# Fitting a nanobody to a PIN domain surface

A surface that mixes charged and nonpolar groups poses a chemical problem: a binder must cover the hydrocarbon without stripping water from charges it cannot pair. The site considered here, on a PIN domain-containing protein from Hyphomonas, is such a surface, with acidic side chains lying among alanine, isoleucine and proline on helices and their adjoining loops. All structures here are computed, and every binding outcome is judged from those models rather than measured.

Target sequence: MSIVLDIDVVVDGCRPDGGASYELMVRIASGKLKTYCSPELHADYGVALQGAVQRREVRLSSAKASQLLDSFSHFVTSVDIEMAHIAEIIAEAPDLVNVIATARSGKAEMIVTNRPDEVKAVLKSRTIKIVRPEDMI

Starting nanobody: QVQLVESGGGLVQAGGTLKLSCAASGSIFGIIAMAWYRQAPGKQRELVASITSNGLTYYADSVKGRFTISKDNAENTLYLRMNSLKPEDTAVYYCKAVKGYYGDKADYWGQGTQVTVSS

The two are predicted to dock like this:
Amino acid sequence: MSIVLDIDVVVDGCRPDGGASYELMVRIASGKLKTYCSPELHADYGVALQGAVQRREVRLSSAKASQLLDSFSHFVTSVDIEMAHIAEIIAEAPDLVNVIATARSGKAEMIVTNRPDEVKAVLKSRTIKIVRPEDMI
Amino acid sequence: QVQLVESGGGLVQAGGTLKLSCAASGSIFGIIAMAWYRQAPGKQRELVASITSNGLTYYADSVKGRFTISKDNAENTLYLRMNSLKPEDTAVYYCKAVKGYYGDKADYWGQGTQVTVSS
Repeated sequence: MSIVLDIDVVVDGCRPDGGASYELMVRIASGKLKTYCSPELHADYGVALQGAVQRREVRLSSAKASQLLDSFSHFVTSVDIEMAHIAEIIAEAPDLVNVIATARSGKAEMIVTNRPDEVKAVLKSRTIKIVRPEDMI
Repeated sequence: QVQLVESGGGLVQAGGTLKLSCAASGSIFGIIAMAWYRQAPGKQRELVASITSNGLTYYADSVKGRFTISKDNAENTLYLRMNSLKPEDTAVYYCKAVKGYYGDKADYWGQGTQVTVSS
């Protein structure tokens, strides 16, 4: 079972009170879930997490947030994004481009997200399932 | 807040070339994509071209091969080079910026610049 995390799940997962997203991140760190990422998607996670820290939505220092994401990268498998997978989604959902491109390029079985309707509207895939973090724990 | 100011519009003969500019200012860090839209009289606003912060581009079929979107990150300026212009390209052209992700995502729009292509 292979997954890609939407950005909102990663940001929520960096909060101890982030519920299912936090528990999912712990399971990934224990090696229990095959999780894909890409350099581009990892950068998106970084920007979004630092924004959440700046807005005080996540109680971490900027340095600790970066350390957490660097640590997370050791528990995931990196996928190279192919241009053919991303052209159509640039126009529809620029904040989901790298989530969807990573999932398509890695042939992930699932995208885990707290906004399944938005992801469904853009992904238009029969083979990639869209689930909430609650469904994974 | 993000402010977007378009320039470079005007009157041009069919077959001509124009280069539109959109200067972004204000709280510009965290812009993940920028785009050009256009609206002709009596029509809905439509996407013309878009570009992500890491340089990936999309073009509407009606402009592929004729228009080129680009961004100068140092100047925070979006461009649209329009070649082989046709009367049907006549419209107000709007710049859009998308900032942030999911619950913090916000769209910003310029006031537009008129492009008129005479036959």

Numbering is sequential along each chain and follows no antibody scheme. Each variant is built on and compared with the best design so far, called the template.

## Variant 1: Tyr101Leu

Tyr101, in the binder's CDR3, touches the target's Ile7, Asp44, Val47, Ala48 and Asp95, and hydrogen-bonds to Asp44. The leucine variant is predicted to bind less strongly than the template.

Leucine gives up the hydrogen bond and the Ala48 contact, while the binder's neighboring Tyr102 loses Ile7 and its backbone hydrogen bond to Asp95. The shorter side chain probably supports the loop less well.

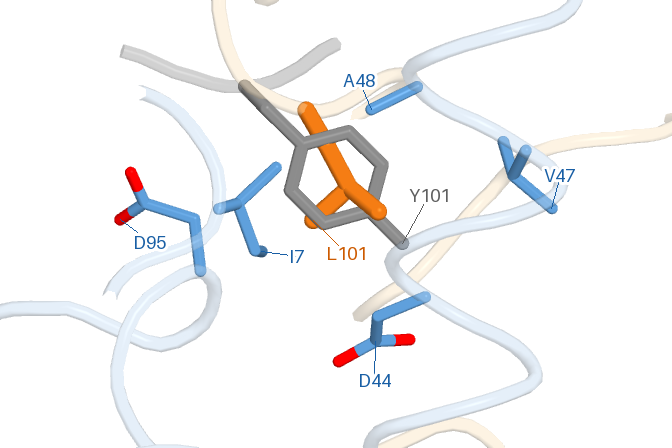
Tyr101Leu beside target Ile7, Asp44, Val47, Ala48 and Asp95, with the old side chain gray, the new one orange and target residues blue. In every panel, a dashed line is a polar contact in that particular model; the text goes by what most predictions agree on, which may be fewer bonds.

## Variant 2: Tyr102Pro

The next CDR3 residue, Tyr102, lies against target Ile7, Asp8, Val11 and Arg115, and its backbone hydrogen-bonds to Asp95. Given Tyr102Pro, the model expects greatly diminished binding.

No reliable bound arrangement emerges, so new contacts cannot be assigned. Proline removes the aromatic ring, lacks a backbone NH and constrains the loop, any of which could contribute.

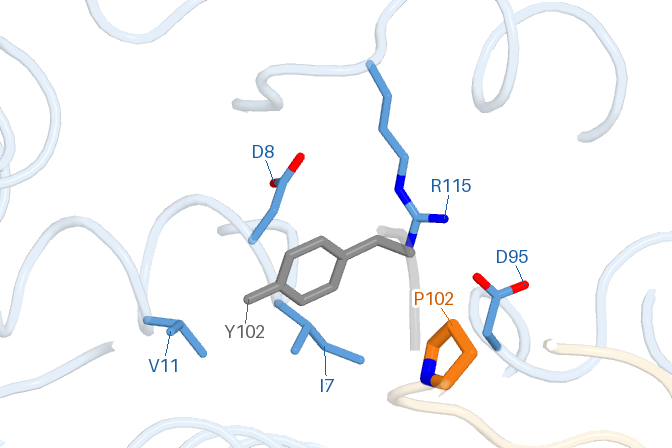
Tyr102Pro overlaid on the template's pose, with target Ile7, Asp8, Val11, Asp95 and Arg115.

## Variant 3: Lys105Arg

Lys105 of CDR3 rests against target Asp95 and forms a salt bridge with it. With arginine here, the predicted grip on the target loosens.

The salt bridge survives, but the close packing against Asp95 does not. The broad guanidinium group may fit this particular template less well, although the charge is conserved.

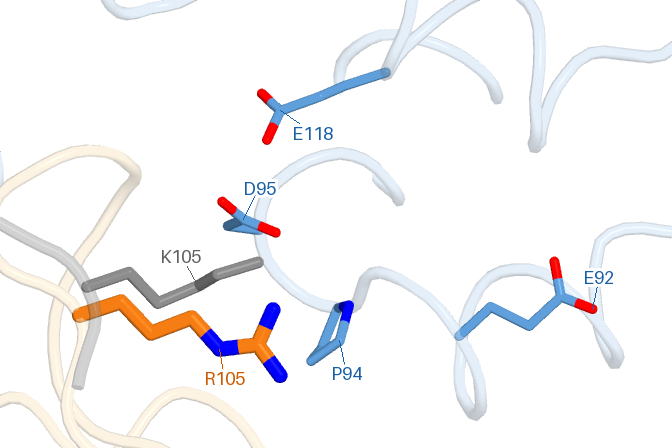
Lys105Arg near target Glu92, Pro94, Asp95 and Glu118.

## Variant 4: Tyr102Lys

This edit places a flexible cation where the binder's Tyr102 meets target Ile7, Asp8, Val11 and Arg115. If it were made, predicted binding would be severely compromised.

The model again cannot place the binder with confidence. Lysine retains a backbone NH, so the feature it shares with proline, loss of the tyrosine side chain, is the likelier explanation for both results.

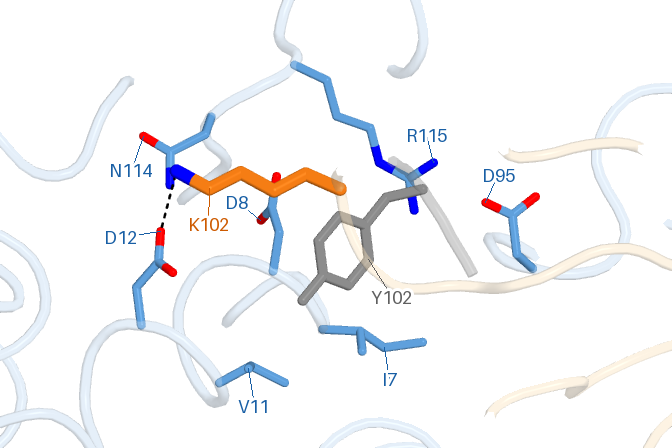
Tyr102Lys among target Ile7, Asp8, Val11, Asp12, Asp95, Asn114 and Arg115.

## Variant 5: Tyr58Asp

In CDR2, Tyr58 lays its ring against target Ala87 and Ile90. With Tyr58Asp, affinity is expected to increase, and this variant becomes the template.

Asp58 contacts Ile86 and Ala87 and hydrogen-bonds to their backbone. Elsewhere, binder Ala33 reaches Ile90, Ala35 reaches Ala91 and Tyr37 hydrogen-bonds to Glu92, while Tyr101 leaves Ala48. Target Ala87 begins a helix, where unpaired backbone NH groups welcome a carboxylate. Aspartate probably caps this helix, and its small size may let the nanobody settle closer.

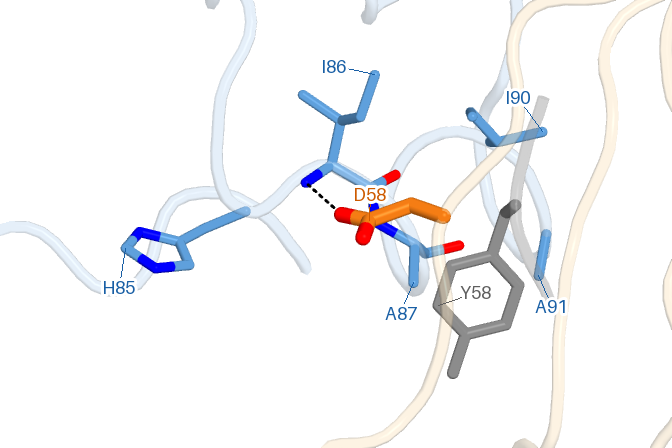
Tyr58Asp beside target His85, Ile86, Ala87, Ile90 and Ala91.

## Variant 6: Lys105Arg

In the Asp58 template, binder Lys105 touches target Asp95, pairs with both Asp95 and Glu118, and lies near the like-charged Arg115. The arginine variant is predicted to bind about as strongly as the template, which is kept.

Arginine preserves the salt bridges and the proximity to Arg115, and it packs with Ala93 instead of Asp95. With Glu118 also engaged, either cation apparently serves, showing that an edit's effect can depend on its background.

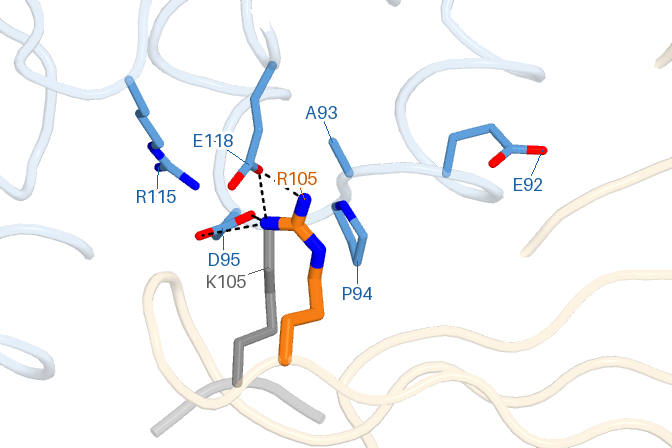
Lys105Arg with target Glu92, Ala93, Pro94, Asp95, Arg115 and Glu118.

## Variant 7: Val98Phe

Val98 of CDR3 makes a nonpolar contact with target Pro94. Given Val98Phe, the model expects essentially unaltered binding, and valine stays.

Phenylalanine reaches Ala91 as well as Pro94, and binder Tyr101 regains Ala48. However, binder Ala33 loses Ile90 and Pro94, and Ala35 loses Ala91. The larger ring seems to exchange one set of contacts for another.

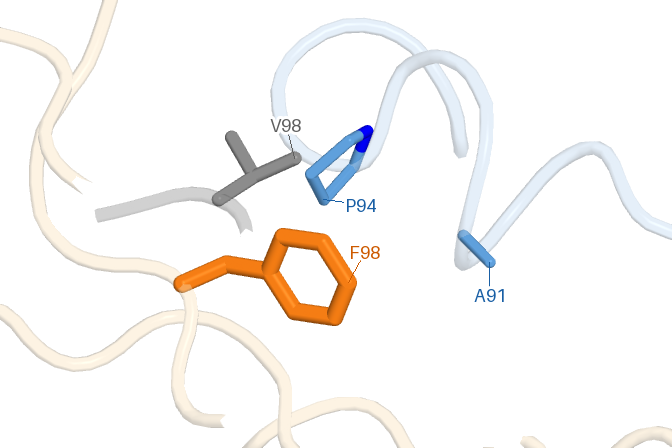
Val98Phe next to target Ala91 and Pro94.

## Variant 8: Ser50Phe

Ser50 in CDR2 sits against target Ala87, Ile90 and Ala91 and hydrogen-bonds to the Ala87 backbone. With phenylalanine in its place, the modelled grip loosens.

The ring touches only Ala87, and the hydrogen bond is gone. Binder Tyr101 recovers Ala48, but Ala33 loses Ile90, and Ala35 and Tyr37 lose Ala91. A bulky residue here probably holds the nanobody away from the helix.

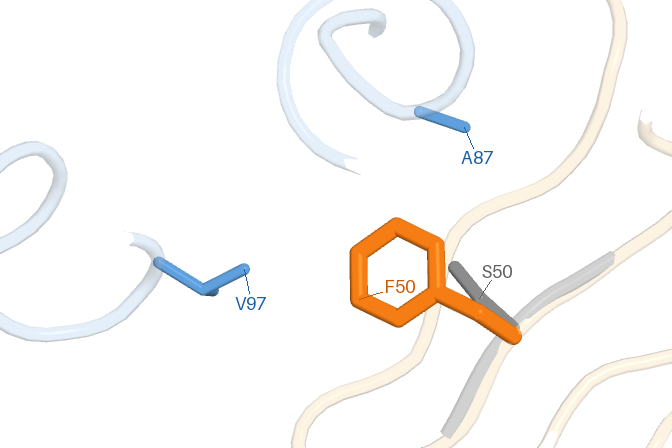
Ser50Phe with target Ala87 and Val97, the template overlaid on the variant's pose.

## Variant 9: Leu56Met

Leu56 of CDR2 contacts Met83 and Ile86 in a target loop. If Leu56Met were made, predicted binding would be largely untouched, so leucine is retained.

Methionine meets the same residues, and binder Tyr101 regains Ala48. This patch appears to accept either medium-sized nonpolar side chain.

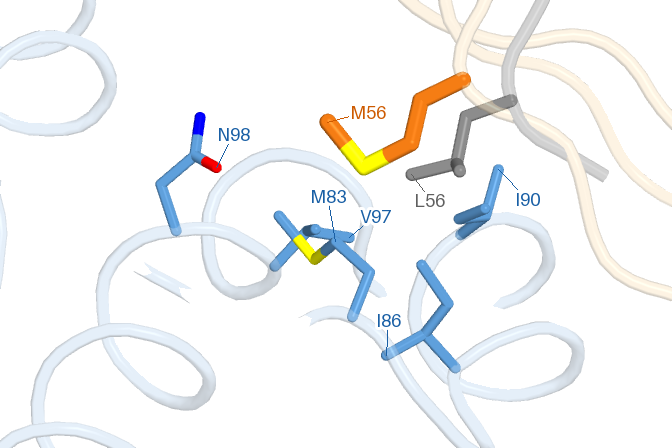
Leu56Met near target Met83, Ile86, Ile90, Val97 and Asn98.

## Variant 10: Thr57Ser

Thr57, also in CDR2, has no consistent contact with the target. With Thr57Ser, affinity is expected to increase, and the edit joins Asp58 in the template.

Serine only grazes target Ile90, too little to explain the result. Removing a methyl group might ease the loop conformation between Leu56 and Asp58, but that is conjecture.

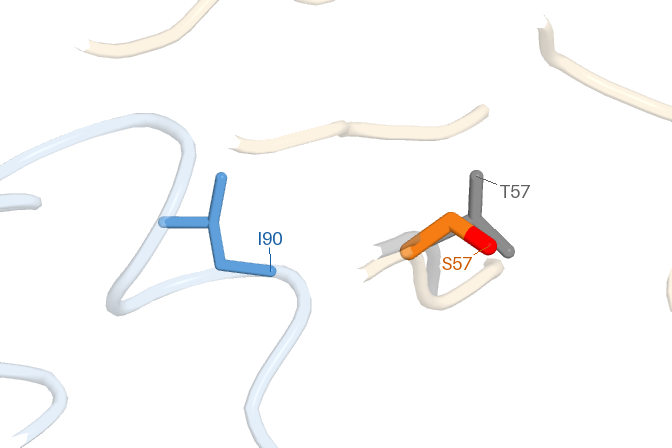
Thr57Ser and target Ile90.

## Variant 11: Asp104Glu

Asp104 in CDR3 touches target Arg55 and forms a salt bridge with it. The glutamate variant is predicted to bind about as strongly as the template and is not carried forward.

Glu104 makes no persistent target contact. The original ion pair therefore seems to contribute little, as is common for charges that water can readily solvate.

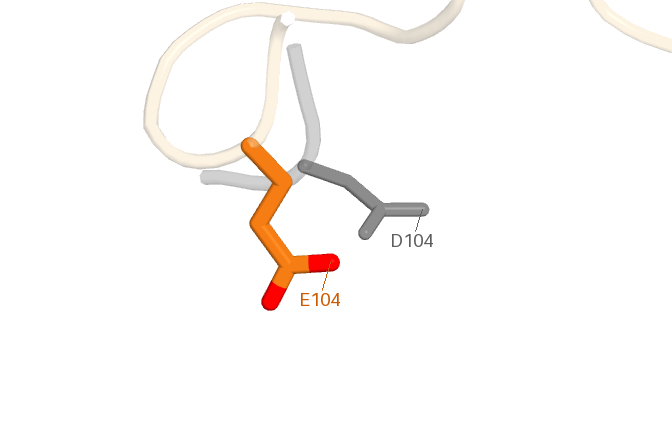
Asp104Glu, with the template overlaid on the variant's pose and no target residue near enough to draw.

## Variant 12: Ile32Asn

Ile32 in CDR1 lies against target Pro94 and Asp95. Given Ile32Asn, the model expects little change in binding, and the template stands.

Asparagine keeps Pro94 but leaves Asp95, while binder Asp107 comes near the like-charged target Glu92. A large hydrophobic side chain appears unnecessary at position 32.

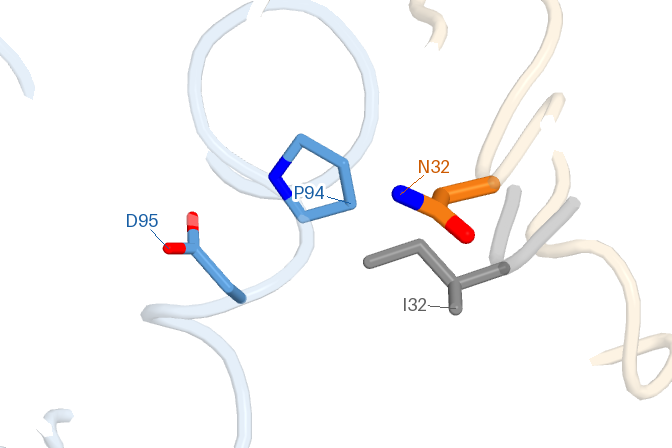
Ile32Asn beside target Pro94 and Asp95.

## Variant 13: Thr52Trp

Thr52 of CDR2 touches target Ile90. With tryptophan here, the predicted grip on the target loosens.

The indole keeps Ile90 and extends to Val97 and Asn98, but binder Tyr102 loses target Arg115. Accommodating the large ring may shift the binder at the expense of CDR3, so added contact need not mean a better fit.

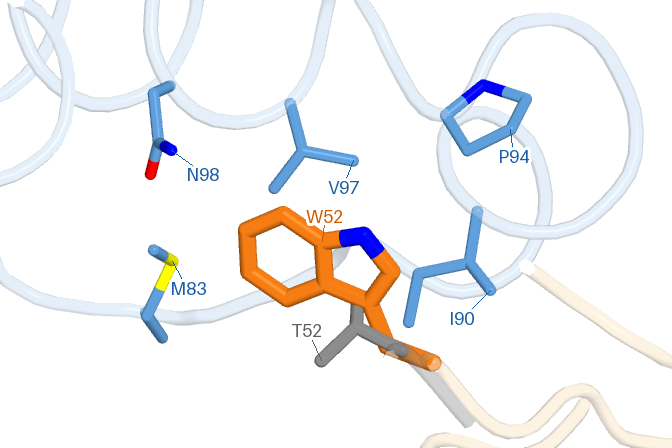
Thr52Trp among target Met83, Ile90, Pro94, Val97 and Asn98.

## Variant 14: Ile32Asp

This edit introduces a negative charge where binder Ile32 touches target Pro94 and Asp95. If it were made, predicted binding would improve, and the variant becomes the template.

Like asparagine, aspartate keeps only Pro94, and binder Asp107 approaches target Glu92. Binder Tyr101 also loses Ile7 and Val47. These contacts explain neither the gain nor the advantage over asparagine.

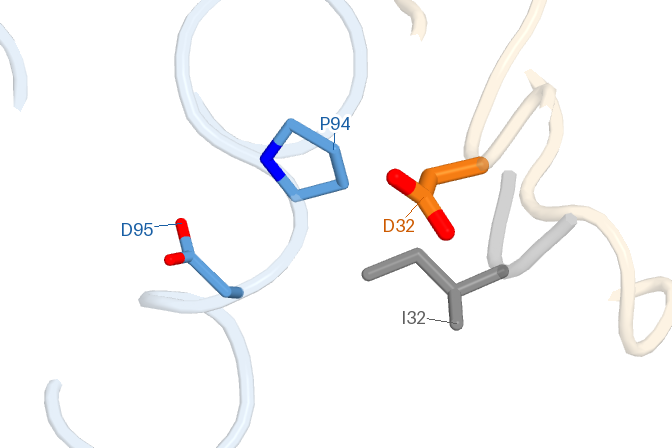
Ile32Asp beside target Pro94 and Asp95.

## Variant 15: Lys105Arg

In the Asp32 template, binder Lys105 forms salt bridges with target Asp95 and Glu118, close to Arg115. With Lys105Arg, affinity is expected to stay about the same, and lysine is kept.

Arginine maintains these charge relationships and adds contact with Ala93, while binder Asp107 moves away from target Glu92. As in variant 6, the positive charge seems to matter more than the group carrying it.

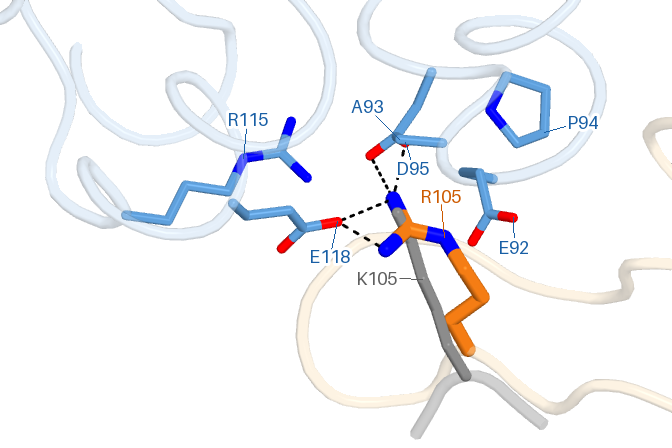
Lys105Arg with target Glu92, Ala93, Pro94, Asp95, Arg115 and Glu118.

## The resulting design

The best design overall is variant 14, which combines Ile32Asp, Thr57Ser and Tyr58Asp. It is predicted to bind far better than the starting nanobody, through a confidently modelled interface.

Final sequence: QVQLVESGGGLVQAGGTLKLSCAASGSIFGIDAMAWYRQAPGKQRELVASITSNGLSDYADSVKGRFTISKDNAENTLYLRMNSLKPEDTAVYYCKAVKGYYGDKADYWGQGTQVTVSS

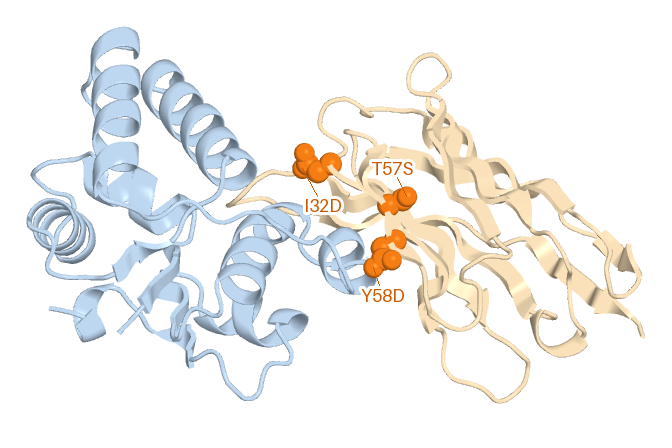
The whole final complex, with the target pale blue, the binder pale orange and side chains that differ from the start as orange spheres.

## What this target wants

The predictions favor a close fit along the target helix that begins at Ala87. Binder Asp58 suits its start, hydrogen-bonding to the backbone of His85, Ile86 and Ala87. Small residues at binder positions 33, 35, 50 and 52 lie against Ile90 and Ala91, while binder Tyr37 and Lys96 provide polar partners for target Glu92. Leucine or methionine at 56 covers target Met83 and Ile86, and valine at 98 suffices for Pro94.

In CDR3, the models favor tyrosine at 101 and especially at 102, whose ring meets target Ile7, Asp8, Ala48 and Arg115. A cation at 105 pairs with target Asp95 and Glu118, and arginine offers no advantage over lysine. Ser57 and Asp32 are also favored, for reasons the contacts leave unclear.

The predictions argue against large aromatic residues at 50 and 52, leucine at 101 and, most strongly, proline or lysine at 102.